# Side-chain replacements in a minibinder against a Butyrivibrio deacetylase

A protein surface that mixes charged groups, exposed backbone and nonpolar side chains poses a chemical problem: a binder must compensate for the water it displaces from each. Such a surface, formed mostly of loops and helix, was the site considered here on a Butyrivibrio peptidoglycan/xylan/chitin deacetylase of the PgdA/CDA1 family.

Target sequence: MGKKIALTFDDGPSTVTTPKVLEKLKKYDIVASFFLIADNINDESEKIVKECIAHGCEICNHAKTHSHMQTFTADEVREEIEYTDRAIEKITGYKPRFFRPPYIDVSQTMYDTINLPFICGIHGEDWEDSILAKERAEMILSQACDGSIILMHDFTDNDETVKALDIVIPELLAQGYEFVNISDLFKDGGVEPTVHSGIVYSNIHDTEPREPLC

Starting minibinder, 72 residues: SREEEERKAAILFKIFKRRVAKYIKKYKRLVKLFENTGSKKKKAKYKMQIHETLRHLQMNYFQIKALLKRLQ

Co-folded model of the target and the binder:
Amino acid sequence: MGKKIALTFDDGPSTVTTPKVLEKLKKYDIVASFFLIADNINDESEKIVKECIAHGCEICNHAKTHSHMQTFTADEVREEIEYTDRAIEKITGYKPRFFRPPYIDVSQTMYDTINLPFICGIHGEDWEDSILAKERAEMILSQACDGSIILMHDFTDNDETVKALDIVIPELLAQGYEFVNISDLFKDGGVEPTVHSGIVYSNIHDTEPREPLC
Amino acid sequence: SREEEERKAAILFKIFKRRVAKYIKKYKRLVKLFENTGSKKKKAKYKMQIHETLRHLQMNYFQIKALLKRLQ
Repeated sequence: MGKKIALTFDDGPSTVTTPKVLEKLKKYDIVASFFLIADNINDESEKIVKECIAHGCEICNHAKTHSHMQTFTADEVREEIEYTDRAIEKITGYKPRFFRPPYIDVSQTMYDTINLPFICGIHGEDWEDSILAKERAEMILSQACDGSIILMHDFTDNDETVKALDIVIPELLAQGYEFVNISDLFKDGGVEPTVHSGIVYSNIHDTEPREPLC
Repeated sequence: SREEEERKAAILFKIFKRRVAKYIKKYKRLVKLFENTGSKKKKAKYKMQIHETLRHLQMNYFQIKALLKRLQ
């Protein structure tokens, strides 16, 4: 049984950076999953989302405004998620199957209200300008194992992450990993992702709930 | 191999230690700023930044925990 891993990107779509990520996915003939912020979807950025879909990538929910949702009421949480689900469904024809909380910030209200599995991931702090492509890649490669979800960002001008893909992807392929979208990662691993449980998956086999910080 | 996993772990522990120290320092600075301001608006801002800093520490905790599980 071969090793499987999901490569994922938060904060898109970006008309600048997302095309560069897609170029790398095509170069290595792999698929990924994109967690979109609904407020970043417009007529121009939608075109790049459609190109990602055409390449076989999965589109997932990263809320509407990328706010710290831990203080939101159930109604505010519901609006953030449902708006984004509708915006994505208009493009893909399908409702998203996964949610990643902005900042990985969670509350019991979010766990109770959101009917999607929560996703985190292994990362190299690729939001820090001072951490360059080689270190971002080394961090991910050291953490990667079968069933891992890789958390990276494709916000505008995150070029060090784009450069890191030329290290991460070929190295994991050489180690025998197959890159799959998140849906197939769970399906191929025989794991039904939970909802309302408080589990925030960085690996499909995670079983420990993440308690809200406050 | 076990030896390669231990080498990777040593590198990551060094990096995580540096990150934890960075975020602890940031937390202490933000707490002082929060305590020293009378502005309700600034207190709310610092409180959010403190929460965000604690979130980063929590993420490092889960990364370390996952790494230790692999070494078992």

All structures and binding effects described here were computed rather than measured. Each variant was compared with its parent sequence, the best design up to that point.

## 1. p.Arg55Leu

Binder Arg55, in helix 2, had no assignable contacts because the starting design could not be placed reliably on the target. In our computational screen, p.Arg55Leu was predicted to strengthen binding greatly. Leu55 lay against target Asp105 and Leu213, suggesting that a compact nonpolar side chain fitted beside Leu213 better than a long, charged one. The replacement was carried forward.

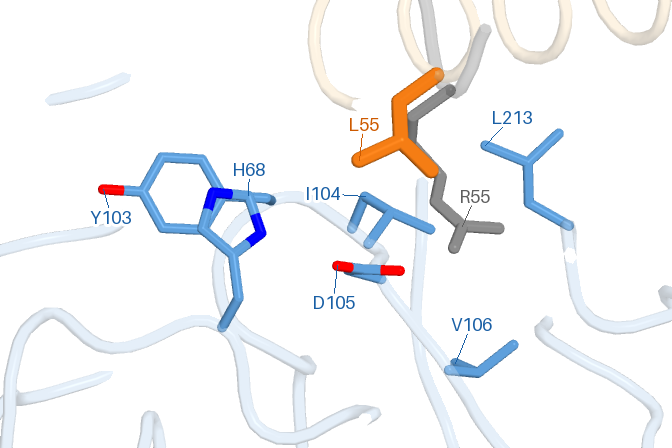
Binder p.Arg55Leu, with the old side chain gray, the new one orange and target residues, including Asp105 and Leu213, blue. Each close-up shows one of several predicted models, with close polar atoms joined by dashes; the text follows the consensus of the predictions, so the two can differ.

## 2. p.Lys8Arg

Binder Lys8, in helix 1, grazed target Leu141 and Ser142. Scored against the target, p.Lys8Arg showed essentially no change in predicted affinity. Arg8 only brushed Ser142, and the binder lost contacts elsewhere with target His123, Glu135 and Met139. The contacts did not explain why these losses cost so little. The parent sequence was retained.

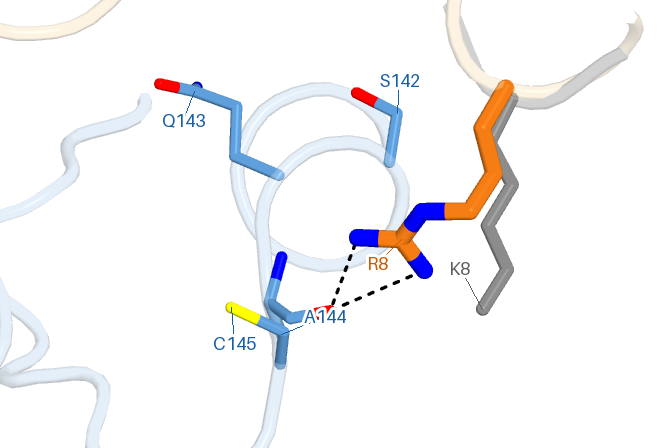
Binder p.Lys8Arg near target Ser142 and Gln143, with the old binder superimposed on the new pose.

## 3. p.Lys65His

Binder Lys65, in helix 2, formed a salt bridge with target Glu208. The p.Lys65His variant was modelled to be about as good a binder as the parent sequence. His65 hydrogen-bonded to Glu208, perhaps an adequate substitute, although binder Arg19 lost its salt bridge to target Glu135. Lys65 was kept.

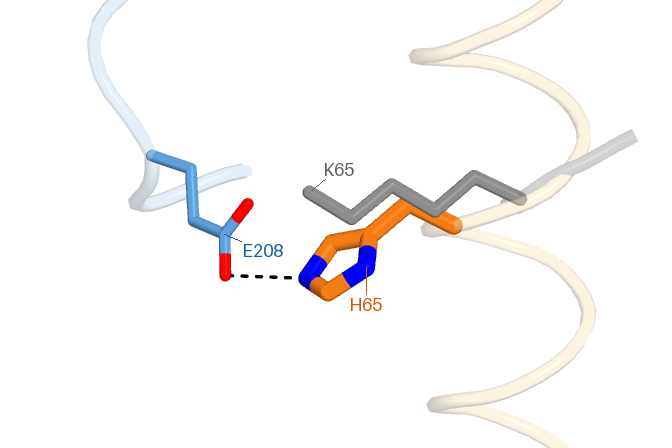
Binder p.Lys65His beside target Glu208.

## 4. p.Phe62Tyr

Binder Phe62, in helix 2, rested against target Arg210. Relative to the parent sequence, the computed outcome of p.Phe62Tyr was positive for binding. Tyr62 preserved that packing and hydrogen-bonded to the backbone of target Glu211. The added hydroxyl probably helped by satisfying exposed loop backbone, and the replacement was adopted.

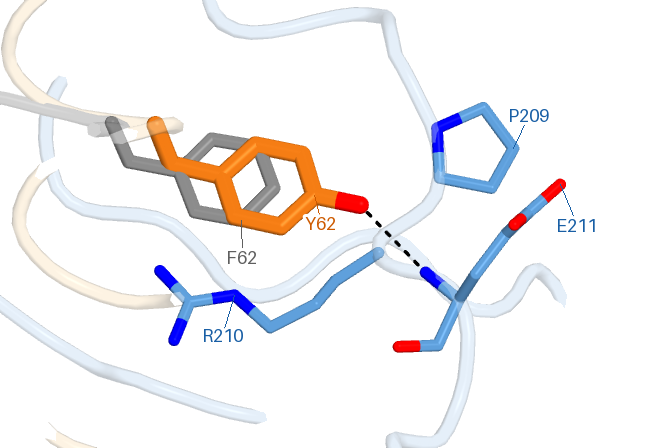
Binder p.Phe62Tyr with target Pro209, Arg210 and Glu211.

## 5. p.Ile11Leu

Binder Ile11, in helix 1, made glancing contact with target Ser142. With p.Ile11Leu, the complex was expected to form about as readily as before. Leu11 was equally peripheral, so exchanging the isomers probably altered little buried surface. The parent sequence stood.

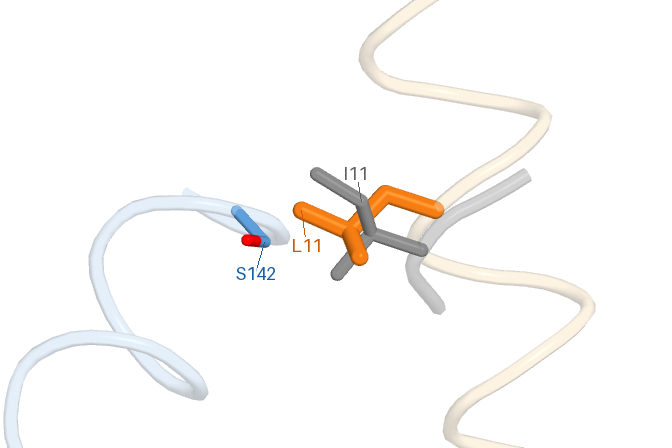
Binder p.Ile11Leu near target Ser142.

## 6. p.Tyr23Lys

Binder Tyr23, in helix 1, hydrogen-bonded to target Glu125. If tested, p.Tyr23Lys was expected to come out ahead of the parent sequence. Lys23 formed a salt bridge with Glu125, suggesting that this acidic loop preferred a positive partner here. Binder Ile11 also gained packing with target Glu138, while binder Arg19 and Asn60 gained hydrogen bonds to the target's Gly124 backbone and Glu125, respectively. This variant became the parent sequence.

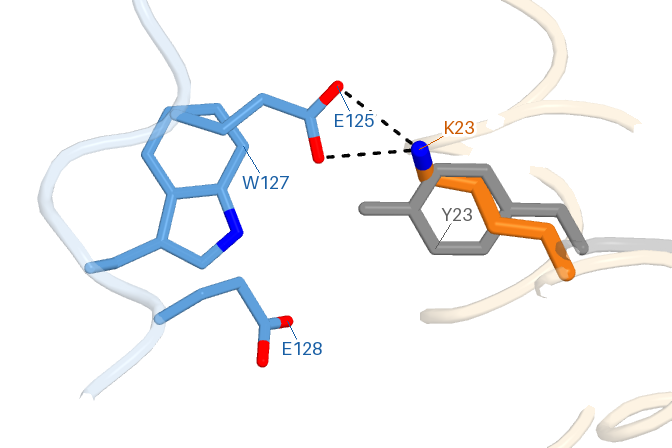
Binder p.Tyr23Lys with target Glu125, Trp127 and Glu128.

## 7. p.Lys8Arg and p.Tyr62Leu

Binder Lys8 lay against target Ser142, while binder Tyr62 engaged target Arg210 and the Glu211 backbone. In our screen, p.Lys8Arg with p.Tyr62Leu was predicted to weaken binding. Arg8 still met Ser142, but Leu62 lacked the hydrogen bond and scarcely reached Arg210. Contacts with target Glu138, Gln143 and Ala144 also lapsed. Given variant 2, removal of the tyrosine was the likelier cause. Neither replacement was kept.

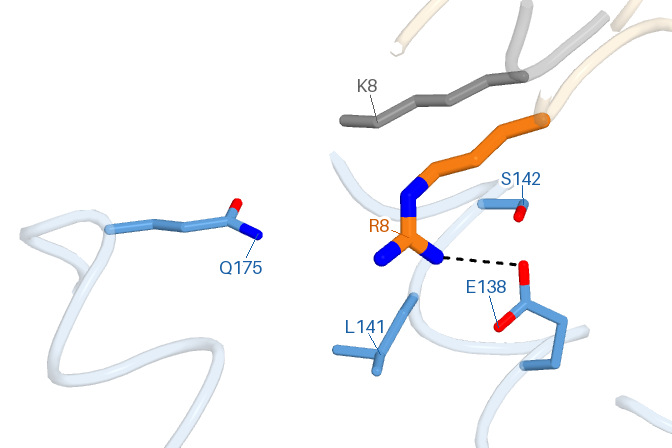
Binder p.Lys8Arg with target Glu138, Leu141 and Ser142.

## 8. p.His51Ser and p.Arg70Trp

In binder helix 2, His51 hydrogen-bonded to target Gln70 and Asp105 and nestled against Asp105 and Leu213. Binder Arg70 hydrogen-bonded to the backbone of target Gln143 and Ala144. Scored together, p.His51Ser and p.Arg70Trp gave a predicted loss in affinity. Ser51 made no persistent contact, Trp70 merely skimmed target Ser142, and packing elsewhere with target His68, Glu138 and Ser142 disappeared. Lost hydrogen bonding at either position could have been responsible, and the pair was dropped.

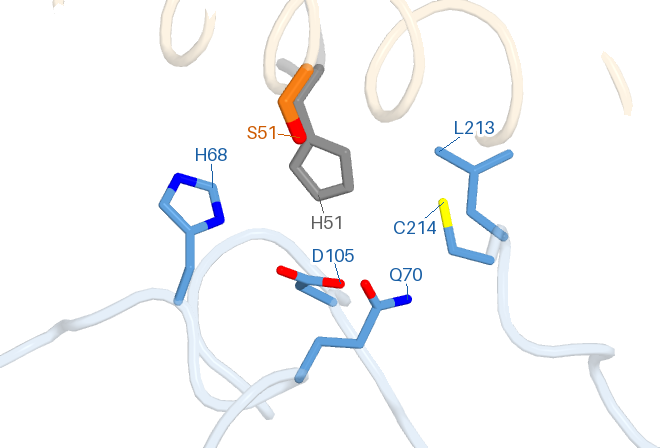
Binder p.His51Ser with target Gln70, Asp105 and Leu213.

## 9. p.Arg19Asp and p.Tyr62Leu

Binder Arg19, in helix 1, formed salt bridges with target Glu125 and Glu135, lay along Glu125 and Met139, and hydrogen-bonded to the Gly124 backbone. Binder Tyr62 engaged target Arg210 and Glu211. The variant combining p.Arg19Asp and p.Tyr62Leu was modelled as a far worse binder than the parent sequence.

Asp19 put a negative charge near Glu125 and Glu135, while Leu62 kept the Arg210 packing without the hydrogen bond. Because variant 7 shared p.Tyr62Leu and suffered less, charge repulsion probably added to the penalty. The parent sequence was retained.

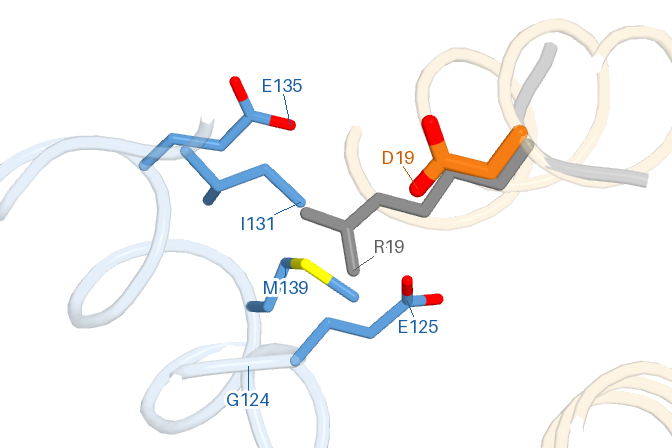
Binder p.Arg19Asp with target Glu125, Glu135 and Met139.

## 10. p.Phe16Tyr

Binder Phe16, in helix 1, sat against target Met139. The computed outcome of p.Phe16Tyr was flat for binding relative to the parent sequence. Tyr16 made the same contact, and its hydroxyl apparently found no partner, unlike that of binder Tyr62. It was not adopted.

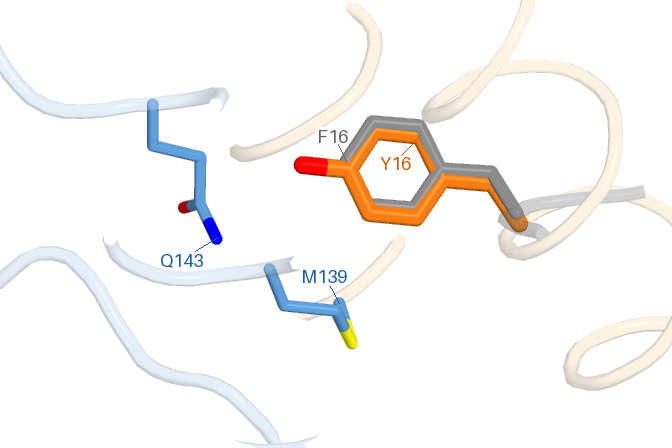
Binder p.Phe16Tyr with target Met139 and Gln143.

## 11. p.Lys8Arg

In the current parent sequence, binder Lys8 rested on target Ser142. With p.Lys8Arg alone, the complex was predicted to form about as readily. Arg8 added hydrogen bonds to the backbone of target Ser142 and Ala144, but binder Arg70 lost its own to Ala144, possibly cancelling the benefit. This result further implicated p.Tyr62Leu in variant 7. Lys8 remained.

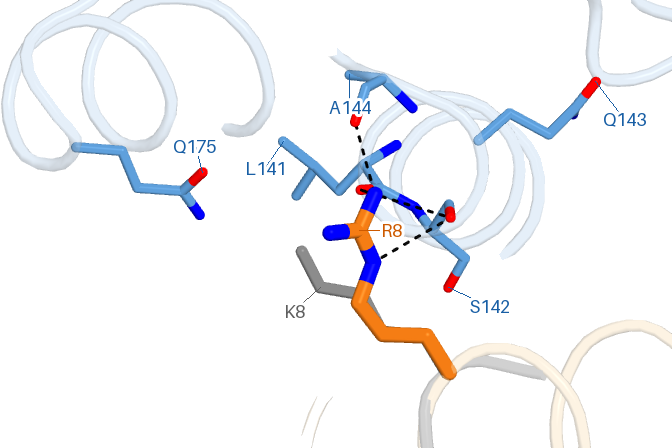
Binder p.Lys8Arg with target Ser142, Gln143 and Ala144.

## 12. p.Lys23Val and p.His51Asn

Binder Lys23 paired with target Glu125, and binder His51 contacted target Gln70, Asp105 and Leu213. If tested, p.Lys23Val with p.His51Asn was expected to fall far behind the parent sequence. Val23 had no lasting partner, and Asn51 only brushed target His68, Asp105 and Leu213. Binder Arg19 gained packing with target Ile131 but lost its bonds to Gly124 and Glu135. Disrupting both helices plausibly explained the large effect, although their shares were unresolved. Both replacements were discarded.

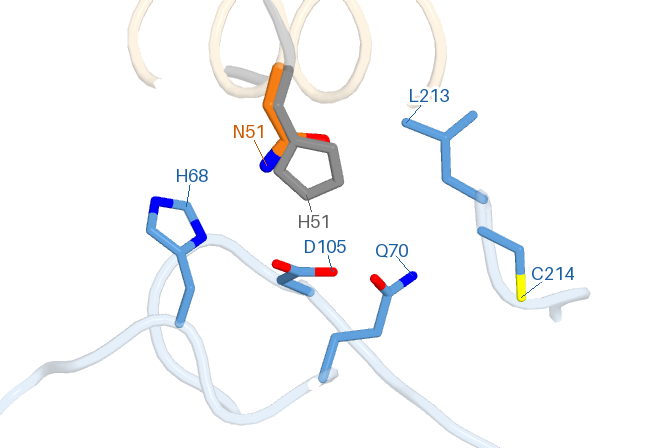
Binder p.His51Asn with target His68, Asp105 and Leu213.

## 13. p.Phe16Val and p.Arg19Leu

Binder Phe16 and Arg19 both touched target Met139, and the arginine also engaged target Gly124, Glu125 and Glu135. In our screen, p.Phe16Val with p.Arg19Leu was predicted to strengthen binding.

Val16 hardly reached Met139, whereas Leu19 settled against target Glu125, Ile131 and Met139. Binder Ile15 gained packing with target Glu135 and Glu138, binder Gln63 shifted its packing from target His123 to Gln143, and binder Leu12 left target Ser142. Closer nonpolar packing along helix 1 may have outweighed the lost salt bridges, but neither replacement was examined alone. Both were carried forward.

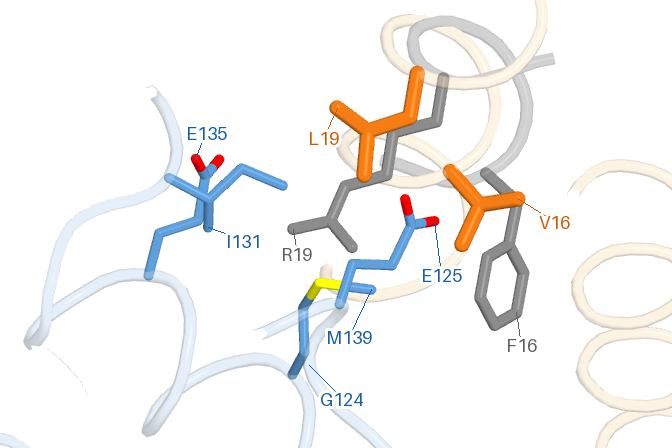
Binder p.Arg19Leu and p.Phe16Val with target Glu125, Ile131 and Met139.

## 14. p.Ile15Val

Binder Ile15, in helix 1, lay across target Glu135, Glu138 and Met139. Scored against the target, p.Ile15Val gave no appreciable change in predicted affinity. Val15 lost Glu138, and binder Leu12 lost Met139, but the valine's remaining packing with Glu135 and Met139 apparently sufficed. Ile15 was kept.

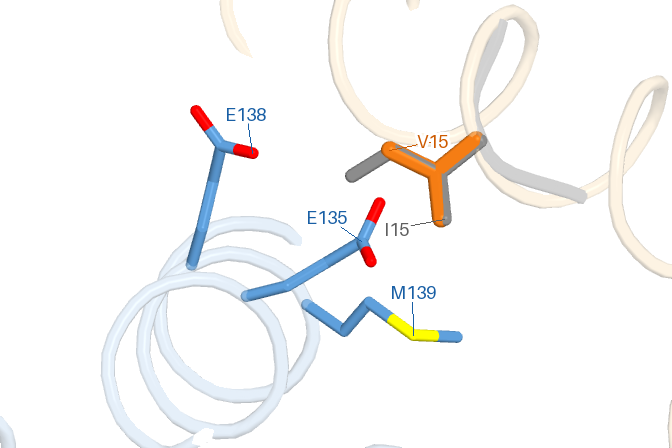
Binder p.Ile15Val with target Glu135, Glu138 and Met139.

## 15. p.Arg70Asn

Binder Arg70 hydrogen-bonded to the backbone of target Gln143 and leaned on Cys145. The p.Arg70Asn variant was modelled to bind about as well as the parent sequence. Asn70 held no stable contact, suggesting that this end of helix 2 contributed little and hinting that binder His51 mattered more in variant 8. The parent sequence stood.

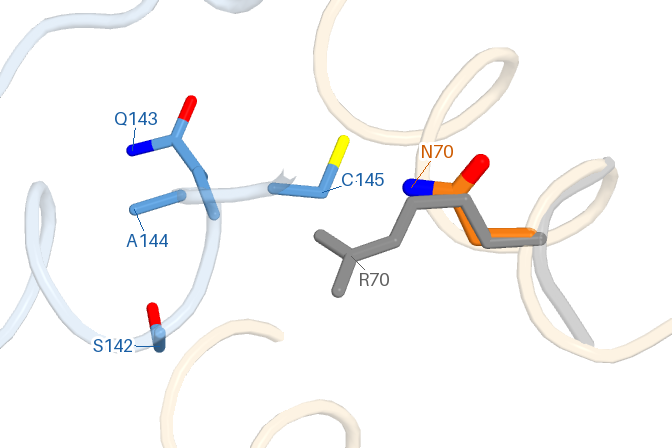
Binder p.Arg70Asn with target Gln143, Ala144 and Cys145.

## 16. p.Arg18Lys

Binder Arg18, in helix 1, formed a salt bridge with target Glu135. Against the parent sequence, the computed effect of p.Arg18Lys on binding was flat. Lys18 only grazed Glu135, and binder Leu12 lost its packing with target Met139. The salt bridge was probably worth little, as is common for exposed ion pairs. Arg18 remained.

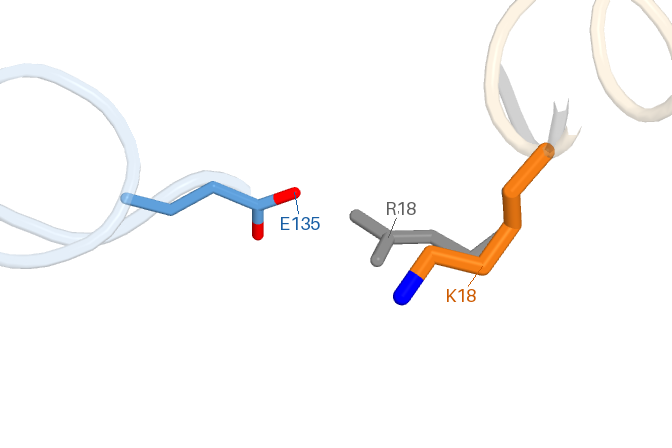
Binder p.Arg18Lys beside target Glu135.

## 17. p.Arg18Lys and p.Met48Gln

Binder Arg18 paired with target Glu135, while binder Met48, in helix 2, rested against target His68. With p.Arg18Lys and p.Met48Gln, the complex was expected to form about as readily as before. Lys18 preserved the salt bridge this time, and Gln48 touched His68 only lightly, suggesting that the methionine's packing was dispensable. Neither replacement was adopted.

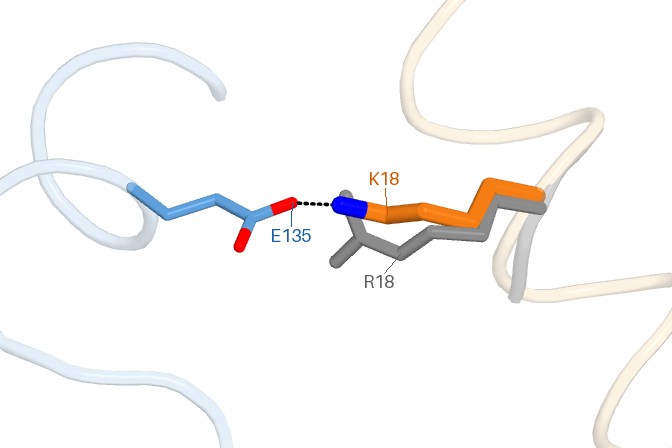
Binder p.Arg18Lys in the double variant, beside target Glu135.

## The best design and what the target favored

Variant 13 ranked best overall, carrying p.Phe16Val, p.Arg19Leu, p.Tyr23Lys, p.Arg55Leu and p.Phe62Tyr. It had a confidently modelled interface and was predicted to bind far better than the starting design.

Final sequence: SREEEERKAAILFKIVKRLVAKKIKKYKRLVKLFENTGSKKKKAKYKMQIHETLLHLQMNYYQIKALLKRLQ

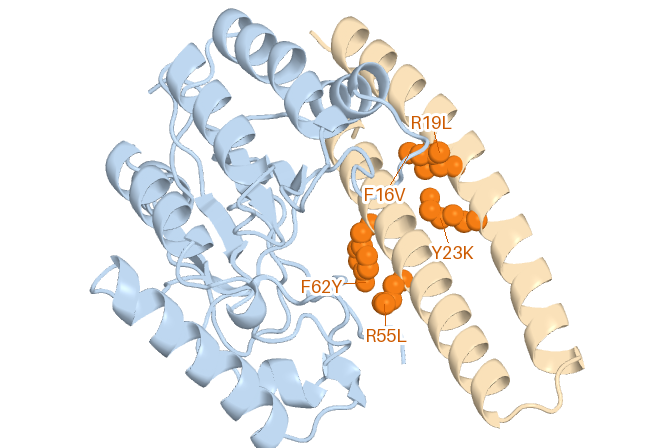
The final complex, with the target pale blue, the binder pale orange and side chains that differ from the start as orange spheres.

On binder helix 2, the predictions favored a nonpolar Leu55 beside target Asp105 and Leu213, and Tyr62, whose ring and hydroxyl suited target Arg210 and the Glu211 backbone. Binder His51, which combined packing with hydrogen bonding at target Asp105, appeared worth preserving, although it was changed only in double variants.

On helix 1, they favored a positive Lys23 opposite target Glu125 and, as a pair, the aliphatic Val16 and Leu19 near target Met139. Binder positions 8, 11, 15, 18, 48, 65 and 70 each tolerated a replacement without predicted gain.

The predictions argued against arginine at binder position 55, leucine at 62, negative charge at 19 near target Glu125 and Glu135, and shortening the side chains at 23 and 51 together.